The target is a bacterial HTH tetR-type domain-containing protein: MPRAFTEAKRSEIKEKIMETALELFHDKGVKSLSIGELTKRVGIAQGSFYNFWKDKDSLIIELITYRWLQKLDNIEKEFCNSLEDPAGFLSDIIYSYSMDIMIKIKTQPIYKEAFKIFREKGRDKVNKIENFYAEFLSKLINYWKENSAVKTVNKQGLVNLFTGSFILCSNYGYFDEEYFDEILRIYVDSAVNKYIEAAI

The starting nanobody, numbered sequentially along its chain, is: EVQLVESGGGLVQPGGSLRLSCAASDYKFRYSARGWYRQAPGKGREFVAAILPDGDTIYADSVKGRFTISRDNSKNTVYLQMNSLRAEDTAVYYCAAGPLSSPKTAYWGQGTQVTVSS

Co-folded model of the target and the binder:
């Protein structure tokens, strides 16, 4: 009889399910892939999936946030490079993040489906993503204050800037293709400069 | 000024392999998308592969399964491992950095020649 999962074993299984799901959803799209097929490939009972997730939509949302957490961790390693120009640093991050979303929506089935879930399930799914932005911004703003790089920062303004950029990029198809990059850059640069007052 | 320095191009026989490197000096490219494009004689520049800051990779259909893009953030360097090379892969390969969905605003290297010939 198998032992009860240790916390380390449970985390290992969850990560294996998530990585396997990324591979399968990349090729087949989320609607065509069942929980049964996923669990079969991982080598676990189908019912074991529900030890980790309520449903397939919950898995999809966690896969997206897993990738975003990895990106934010990498940016944290570069905070020391933000001190000369905090507004420029954050503006470049938001612009780069936004353009990556456009590429992923265009090229990856899991991201296409994730954005359909966000539209259909409404505000509650957006709130989880906003919490990740807010946490990241808190760390960055604290780093700036500890190093006297800024006078004032409107954190809530910046959280809404992230959300606005997300909405623009997930709806890039409504824009004239040759103008979208310029509009996005103007929006991001202007908003960041409004909400961050750098130290002299 | 941002600099992208490519290396690893050359002459190779069909079925052979090459590994291209692209080193960047600016720290911002550690959290930016990086990629490779190529331009064959008489053709426009075409997308080959990209690696996003979170590690996701994207490949043109013509190179899937044969080419692998990777990055080493400690060296701020991106690699393109090209296996099972074909004559049609002959081109100048350009590395790029920044918002790769917008080639007008991306940063480009000077290019390295890859020639696949018997």

Every structure and binding outcome described here is a computational prediction, not a measurement.

The first trial combines P53A in CDR2 with S102N in CDR3 and is predicted to boost binding greatly, so both swaps are kept. The binder's Pro53 lay against target Lys71 and Asp100. Ala53 rests on Ser96 and Tyr97 and hydrogen-bonds to Asp100 through its backbone, perhaps using the amide hydrogen that proline lacks. Asn102 gives up serine's hydrogen bond to target Asp181. Elsewhere, binder Tyr31 gains a hydrogen bond to target Glu78 while binder Tyr27 loses its contacts, suggesting that the whole nanobody settles differently.

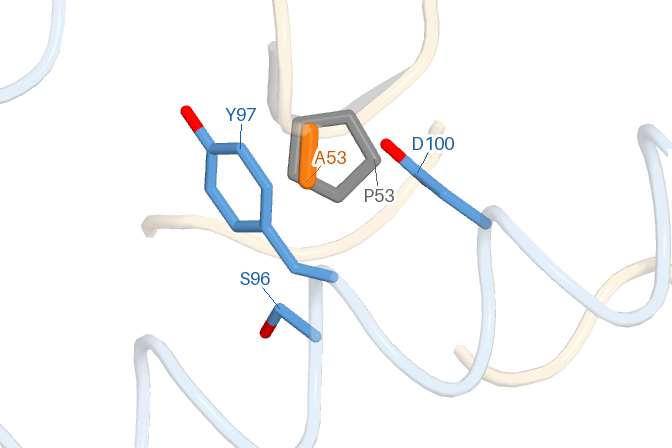
P53A near target Ser96, Tyr97 and Asp100, with the old binder laid onto the new pose, the old side chain gray, the new one orange and target residues blue. Only one of the repeated predictions is pictured each time, with dashes for its possible hydrogen bonds; the text counts only contacts that most of the models share.

With D54E, P99G and S101N, predicted binding is essentially unchanged, and the swaps are dropped. Glu54 keeps aspartate's salt bridge to target Lys104 and adds one to Lys71. In CDR3, Asn101 hydrogen-bonds to target Lys106 and Asp181, but Gly99 loses proline's contact with Asp181. Gains and losses may cancel.

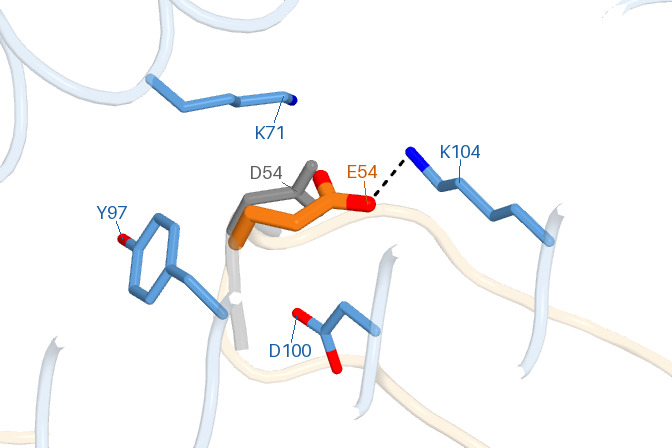
D54E among target Lys71, Tyr97, Asp100 and Lys104.

The next trial, D54T with S101V and N102H, scores below the best design so far. Thr54 offers target Lys104 a hydrogen bond in place of a salt bridge, and Val101 lies against target Met102, Ile103 and Lys106 without serine's backbone bond to that lysine. His102 gains a hydrogen bond to target Asp181, apparently too little to compensate.

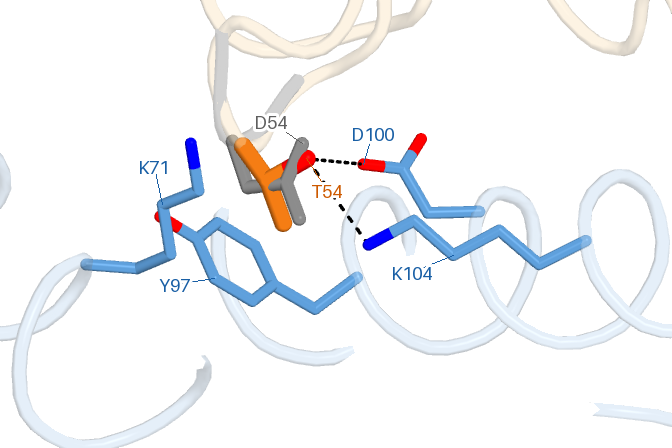
D54T beside target Lys71, Tyr97, Asp100 and Lys104.

L52T, D56N and L100A together are predicted to diminish binding sharply, leaving no reliable model of the complex. Binder Leu52 had rested on target Asp100, Ile103 and Lys104, while Asp56 paired with Arg67, Lys71 and Lys104. Losing that nonpolar bulk and negative charge probably matters more than shortening binder Leu100, which only grazed the target.

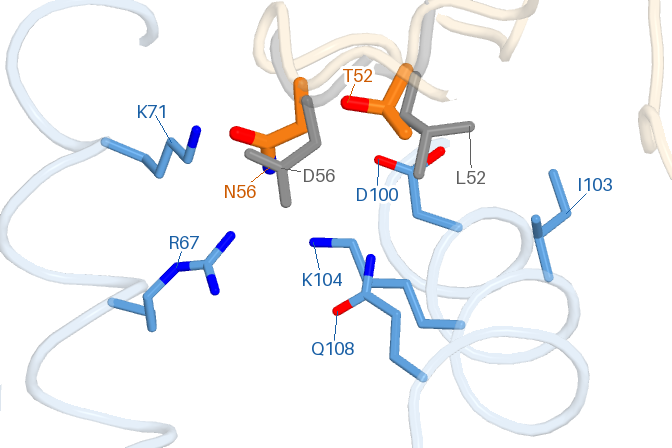
D56N and L52T, laid onto the earlier pose, near target Arg67, Lys71, Asp100, Ile103 and Lys104.

A variant carrying D54R and L100F is predicted to bind far worse. Its placement is too uncertain to read contacts from, but arginine brings positive charge to where binder Asp54 sat between target Lys71 and Lys104, making repulsion plausible. The part played by Phe100 is unknown.

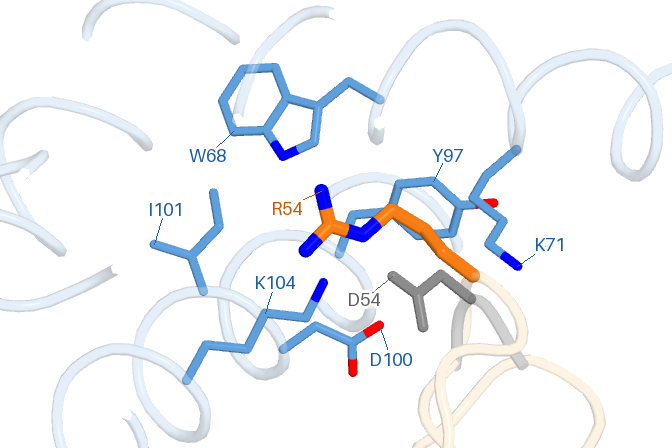
D54R with target Lys71, Tyr97, Asp100 and Lys104.

Changing CDR2 with L52K, A53P and G55W gives a design that scores far below the best so far and has no dependable pose. Lys52 would put a positive charge near target Lys104, and Pro53 removes the backbone hydrogen available to target Asp100. Binder Gly55 had no lasting contact, though tryptophan there might strain the loop.

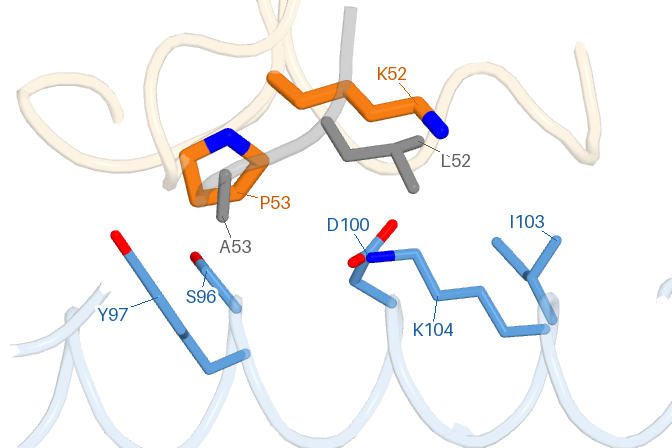
A53P and L52K near target Ser96, Tyr97, Asp100, Ile103 and Lys104.

For A53H, S101D and N102E, the prediction is much worse binding. His53 still touches target Ser96 and Tyr97 but loses the backbone bond to Asp100, and binder Tyr31 parts from target Glu78 and Phe89. Asp101 forms a salt bridge with target Lys106, yet it also lies near Asp181, while Glu102 approaches Glu177. This acidic patch probably repels added carboxylates.

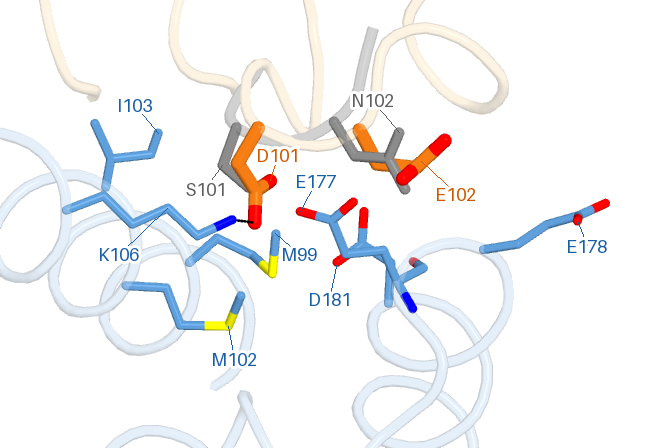
S101D and N102E facing target Lys106, Glu177, Glu178 and Asp181.

S32R in CDR1, together with D54N and G55E, is predicted to diminish binding greatly. Arg32 comes close to the like-charged target Arg185. Asn54 resembles aspartate in shape but loses the salt bridge to target Lys104 and the contact with Tyr97, and Glu55 merely brushes Asn74. Poorer charge matching is a likely cause.

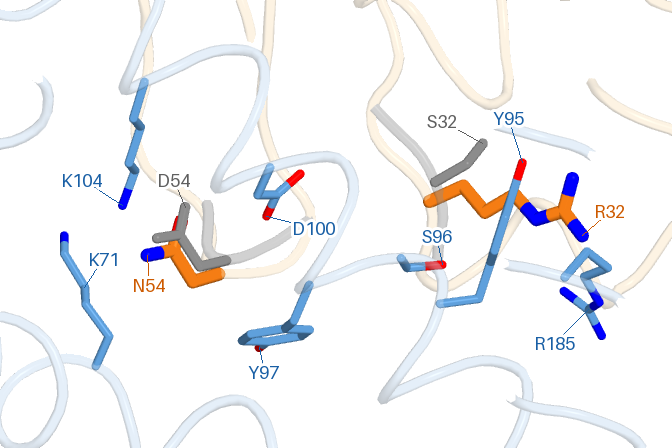
D54N and S32R with target Lys71, Tyr97, Asp100, Lys104 and Arg185.

The trial of Y31F, A33L and L52I scores well below the best design so far. Phe31 keeps the ring's contacts with target Phe89 and Ile93 but has no hydroxyl for Glu78. Ile52, branched closer to the backbone than leucine, loses target Ile103, which Leu33 only skims. Even conservative swaps may disturb a close fit.

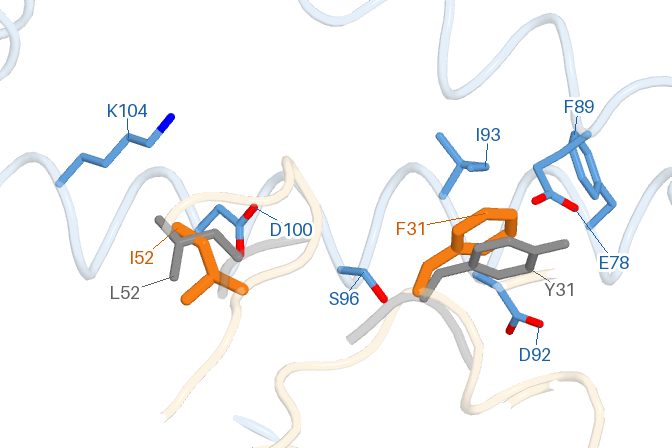
Y31F and L52I against target Glu78, Phe89, Ile93, Asp100 and Lys104.

Predicted binding is far worse with S32L, A53I and D56W. Trp56 finds new contacts, including target Leu22 and His26, but forfeits the salt bridges to Arg67, Lys71 and Lys104. Ile53 retains alanine's contacts, yet its neighbor Asp54 loses hold of target Lys71, Asn74 and Tyr97. Leu32 remains peripheral. Added bulk seems a poor substitute for charge pairing here.

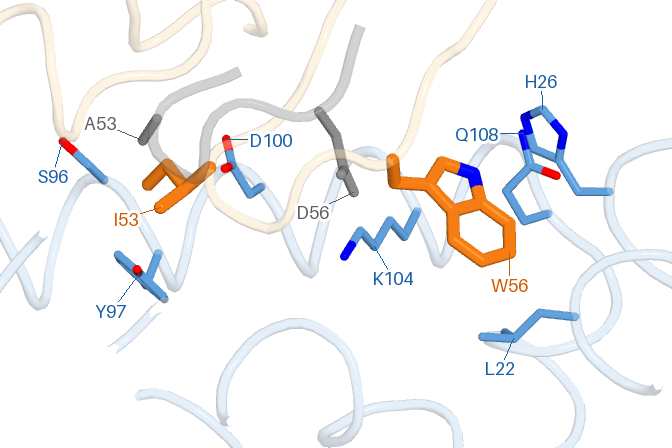
D56W and A53I near target Leu22, His26, Ser96, Tyr97 and Lys104.

Y31F appears again, now with L52P and L100K, and the design is predicted to bind much worse. The hydrogen bond to target Glu78 is again missing, Pro52 loses leucine's contacts with target Ile103 and Lys104, and Lys100 makes only glancing contact. The changes shared with the earlier Y31F trial point to binder positions 31 and 52, without separating their effects.

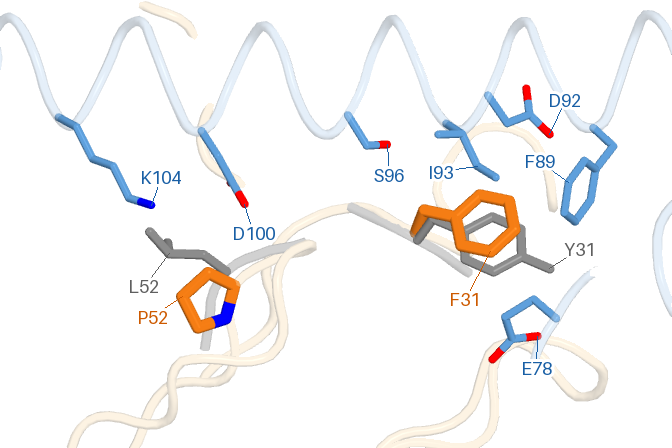
Y31F and L52P with target Glu78, Phe89, Ile93, Asp100 and Lys104.

Pairing A53Q with P99Y is predicted to diminish binding severely, and no trustworthy pose emerges. Binder Ala53 sat against target Ser96 and Tyr97, and binder Pro99 against Asp181. Either larger replacement could crowd its site.

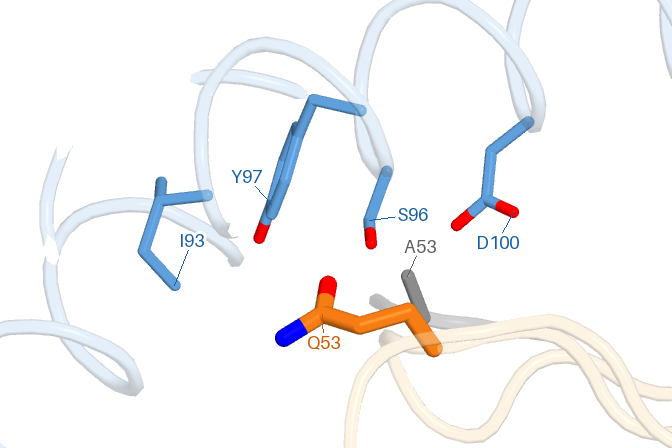
A53Q beside target Ile93, Ser96, Tyr97 and Asp100.

K28R, K104R and T105R are predicted to boost binding, and all are carried forward. The binder's Lys104 had no steady partner, whereas Arg104 forms a salt bridge with target Glu178. Thr105 hydrogen-bonded to target Asp181; Arg105 forms a salt bridge there and also bonds to the backbone of Glu178. Arginine's long reach and broad charged tip appear to suit this acidic patch. Arg28, in CDR1, only brushes target Asp92 and Arg185.

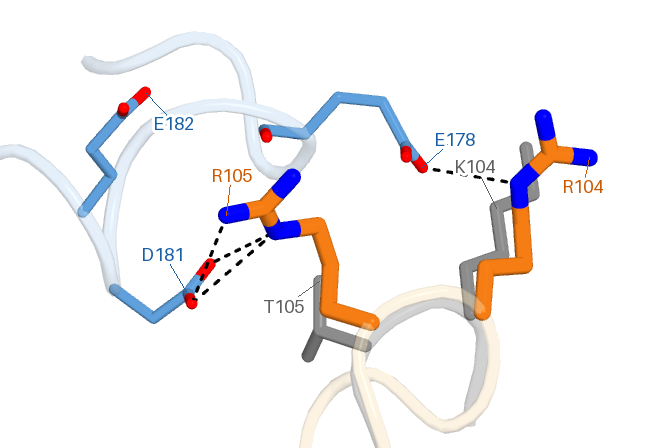
T105R and K104R facing target Glu178, Asp181 and Glu182.

With I58D, P99E and R105G, the design scores below the new best design so far. Gly105 loses all of arginine's contacts with target Glu178 and Asp181, a likely contributor. Glu99 lies against target Met99 and Met102 where proline touched Asp181, and Asp58 loses isoleucine's faint contacts.

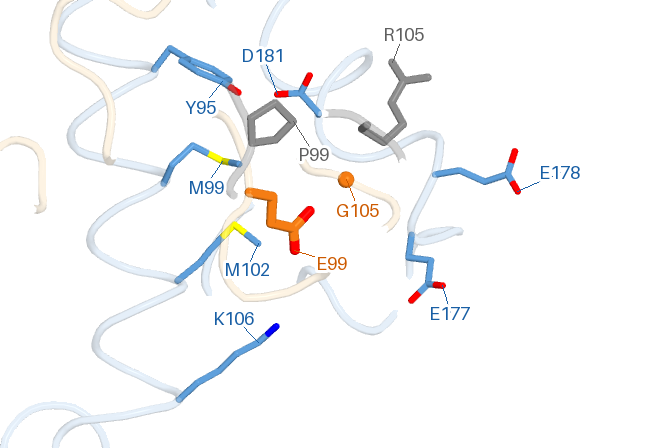
P99E and R105G near target Met99, Met102, Glu178 and Asp181.

The combination of F29L, R34K and I58L scores above the best design so far and is retained. Direct contacts do little to explain this: binder positions 29 and 34 have no steady partner before or after, and Leu58 only grazes target Ile103, Thr107 and Gln108. Binder Arg28, however, now forms salt bridges with target Asp92 and Asp189, despite nearby Arg185, so the effect may come through the shape of CDR1.

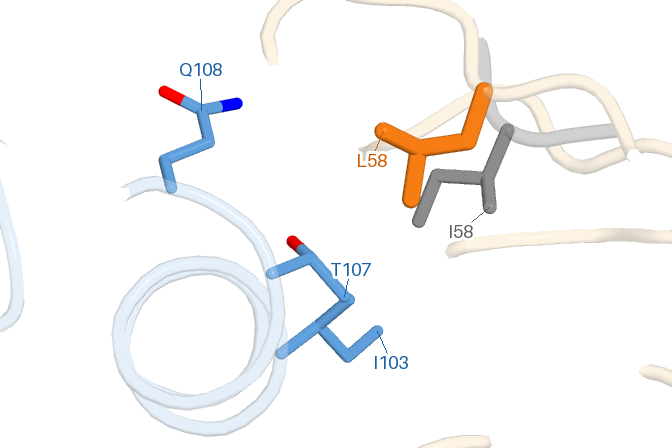
I58L near target Ile103, Thr107 and Gln108.

R28Y, L52R and S101M yield a variant predicted to bind far worse, with no credible placement on the target. Tyr28 cannot form arginine's salt bridges to target Asp92 and Asp189, and Arg52 would bring positive charge toward target Lys104. Met101 adds bulk beside target Met102, with unknown effect.

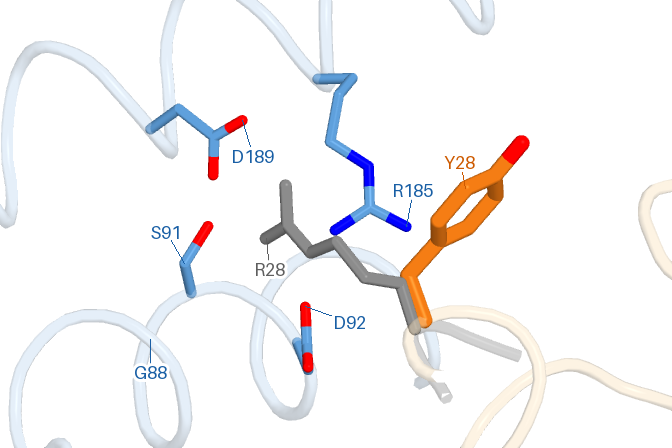
R28Y, laid onto the earlier pose, near target Asp92, Arg185 and Asp189.

The best design overall carries K28R, F29L, R34K, P53A, I58L, S102N, K104R and T105R. It has a confidently modelled interface and is predicted to bind far better than the starting nanobody.

Its sequence is: EVQLVESGGGLVQPGGSLRLSCAASDYRLRYSAKGWYRQAPGKGREFVAAILADGDTLYADSVKGRFTISRDNSKNTVYLQMNSLRAEDTAVYYCAAGPLSNPRRAYWGQGTQVTVSS

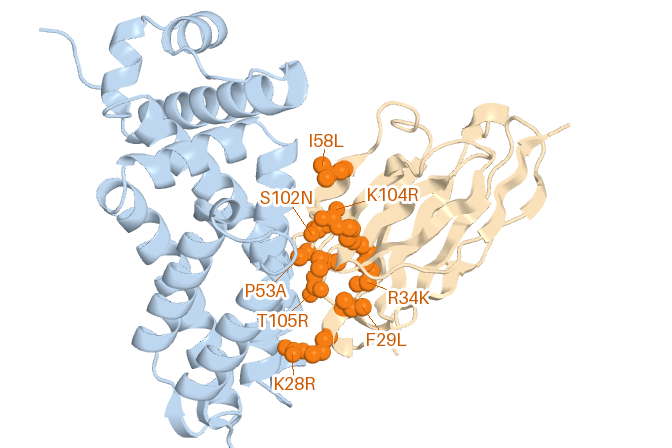
The final complex, with the target pale blue, the binder pale orange and side chains that differ from the start as orange spheres.

The predictions favor a binder that matches this target's charges patch by patch, although no swap was tested alone. In CDR2, they favor Asp56 and either aspartate or glutamate at 54, facing the basic cluster of target Arg67, Lys71 and Lys104. Beside these, Leu52 covers target Ile103, and a small Ala53 fits against Ser96 and Tyr97 while its backbone bonds to Asp100.

In CDR1, the predictions favor Tyr31, with its ring on target Phe89 and Ile93 and its hydroxyl available to Glu78. Arg28 and Arg30 pair with target Asp92, and Arg28 also with Asp189. In CDR3, they favor Arg104 and Arg105 against target Glu178 and Asp181, supported by hydrogen bonds from a neutral Asn102.

The changes to avoid, judging by the designs predicted to bind worse, are replacing Leu52, enlarging Ala53, removing the negative charge at 54 or 56, losing the Tyr31 hydroxyl or the arginines at 28 and 105, and adding acidic side chains to CDR3.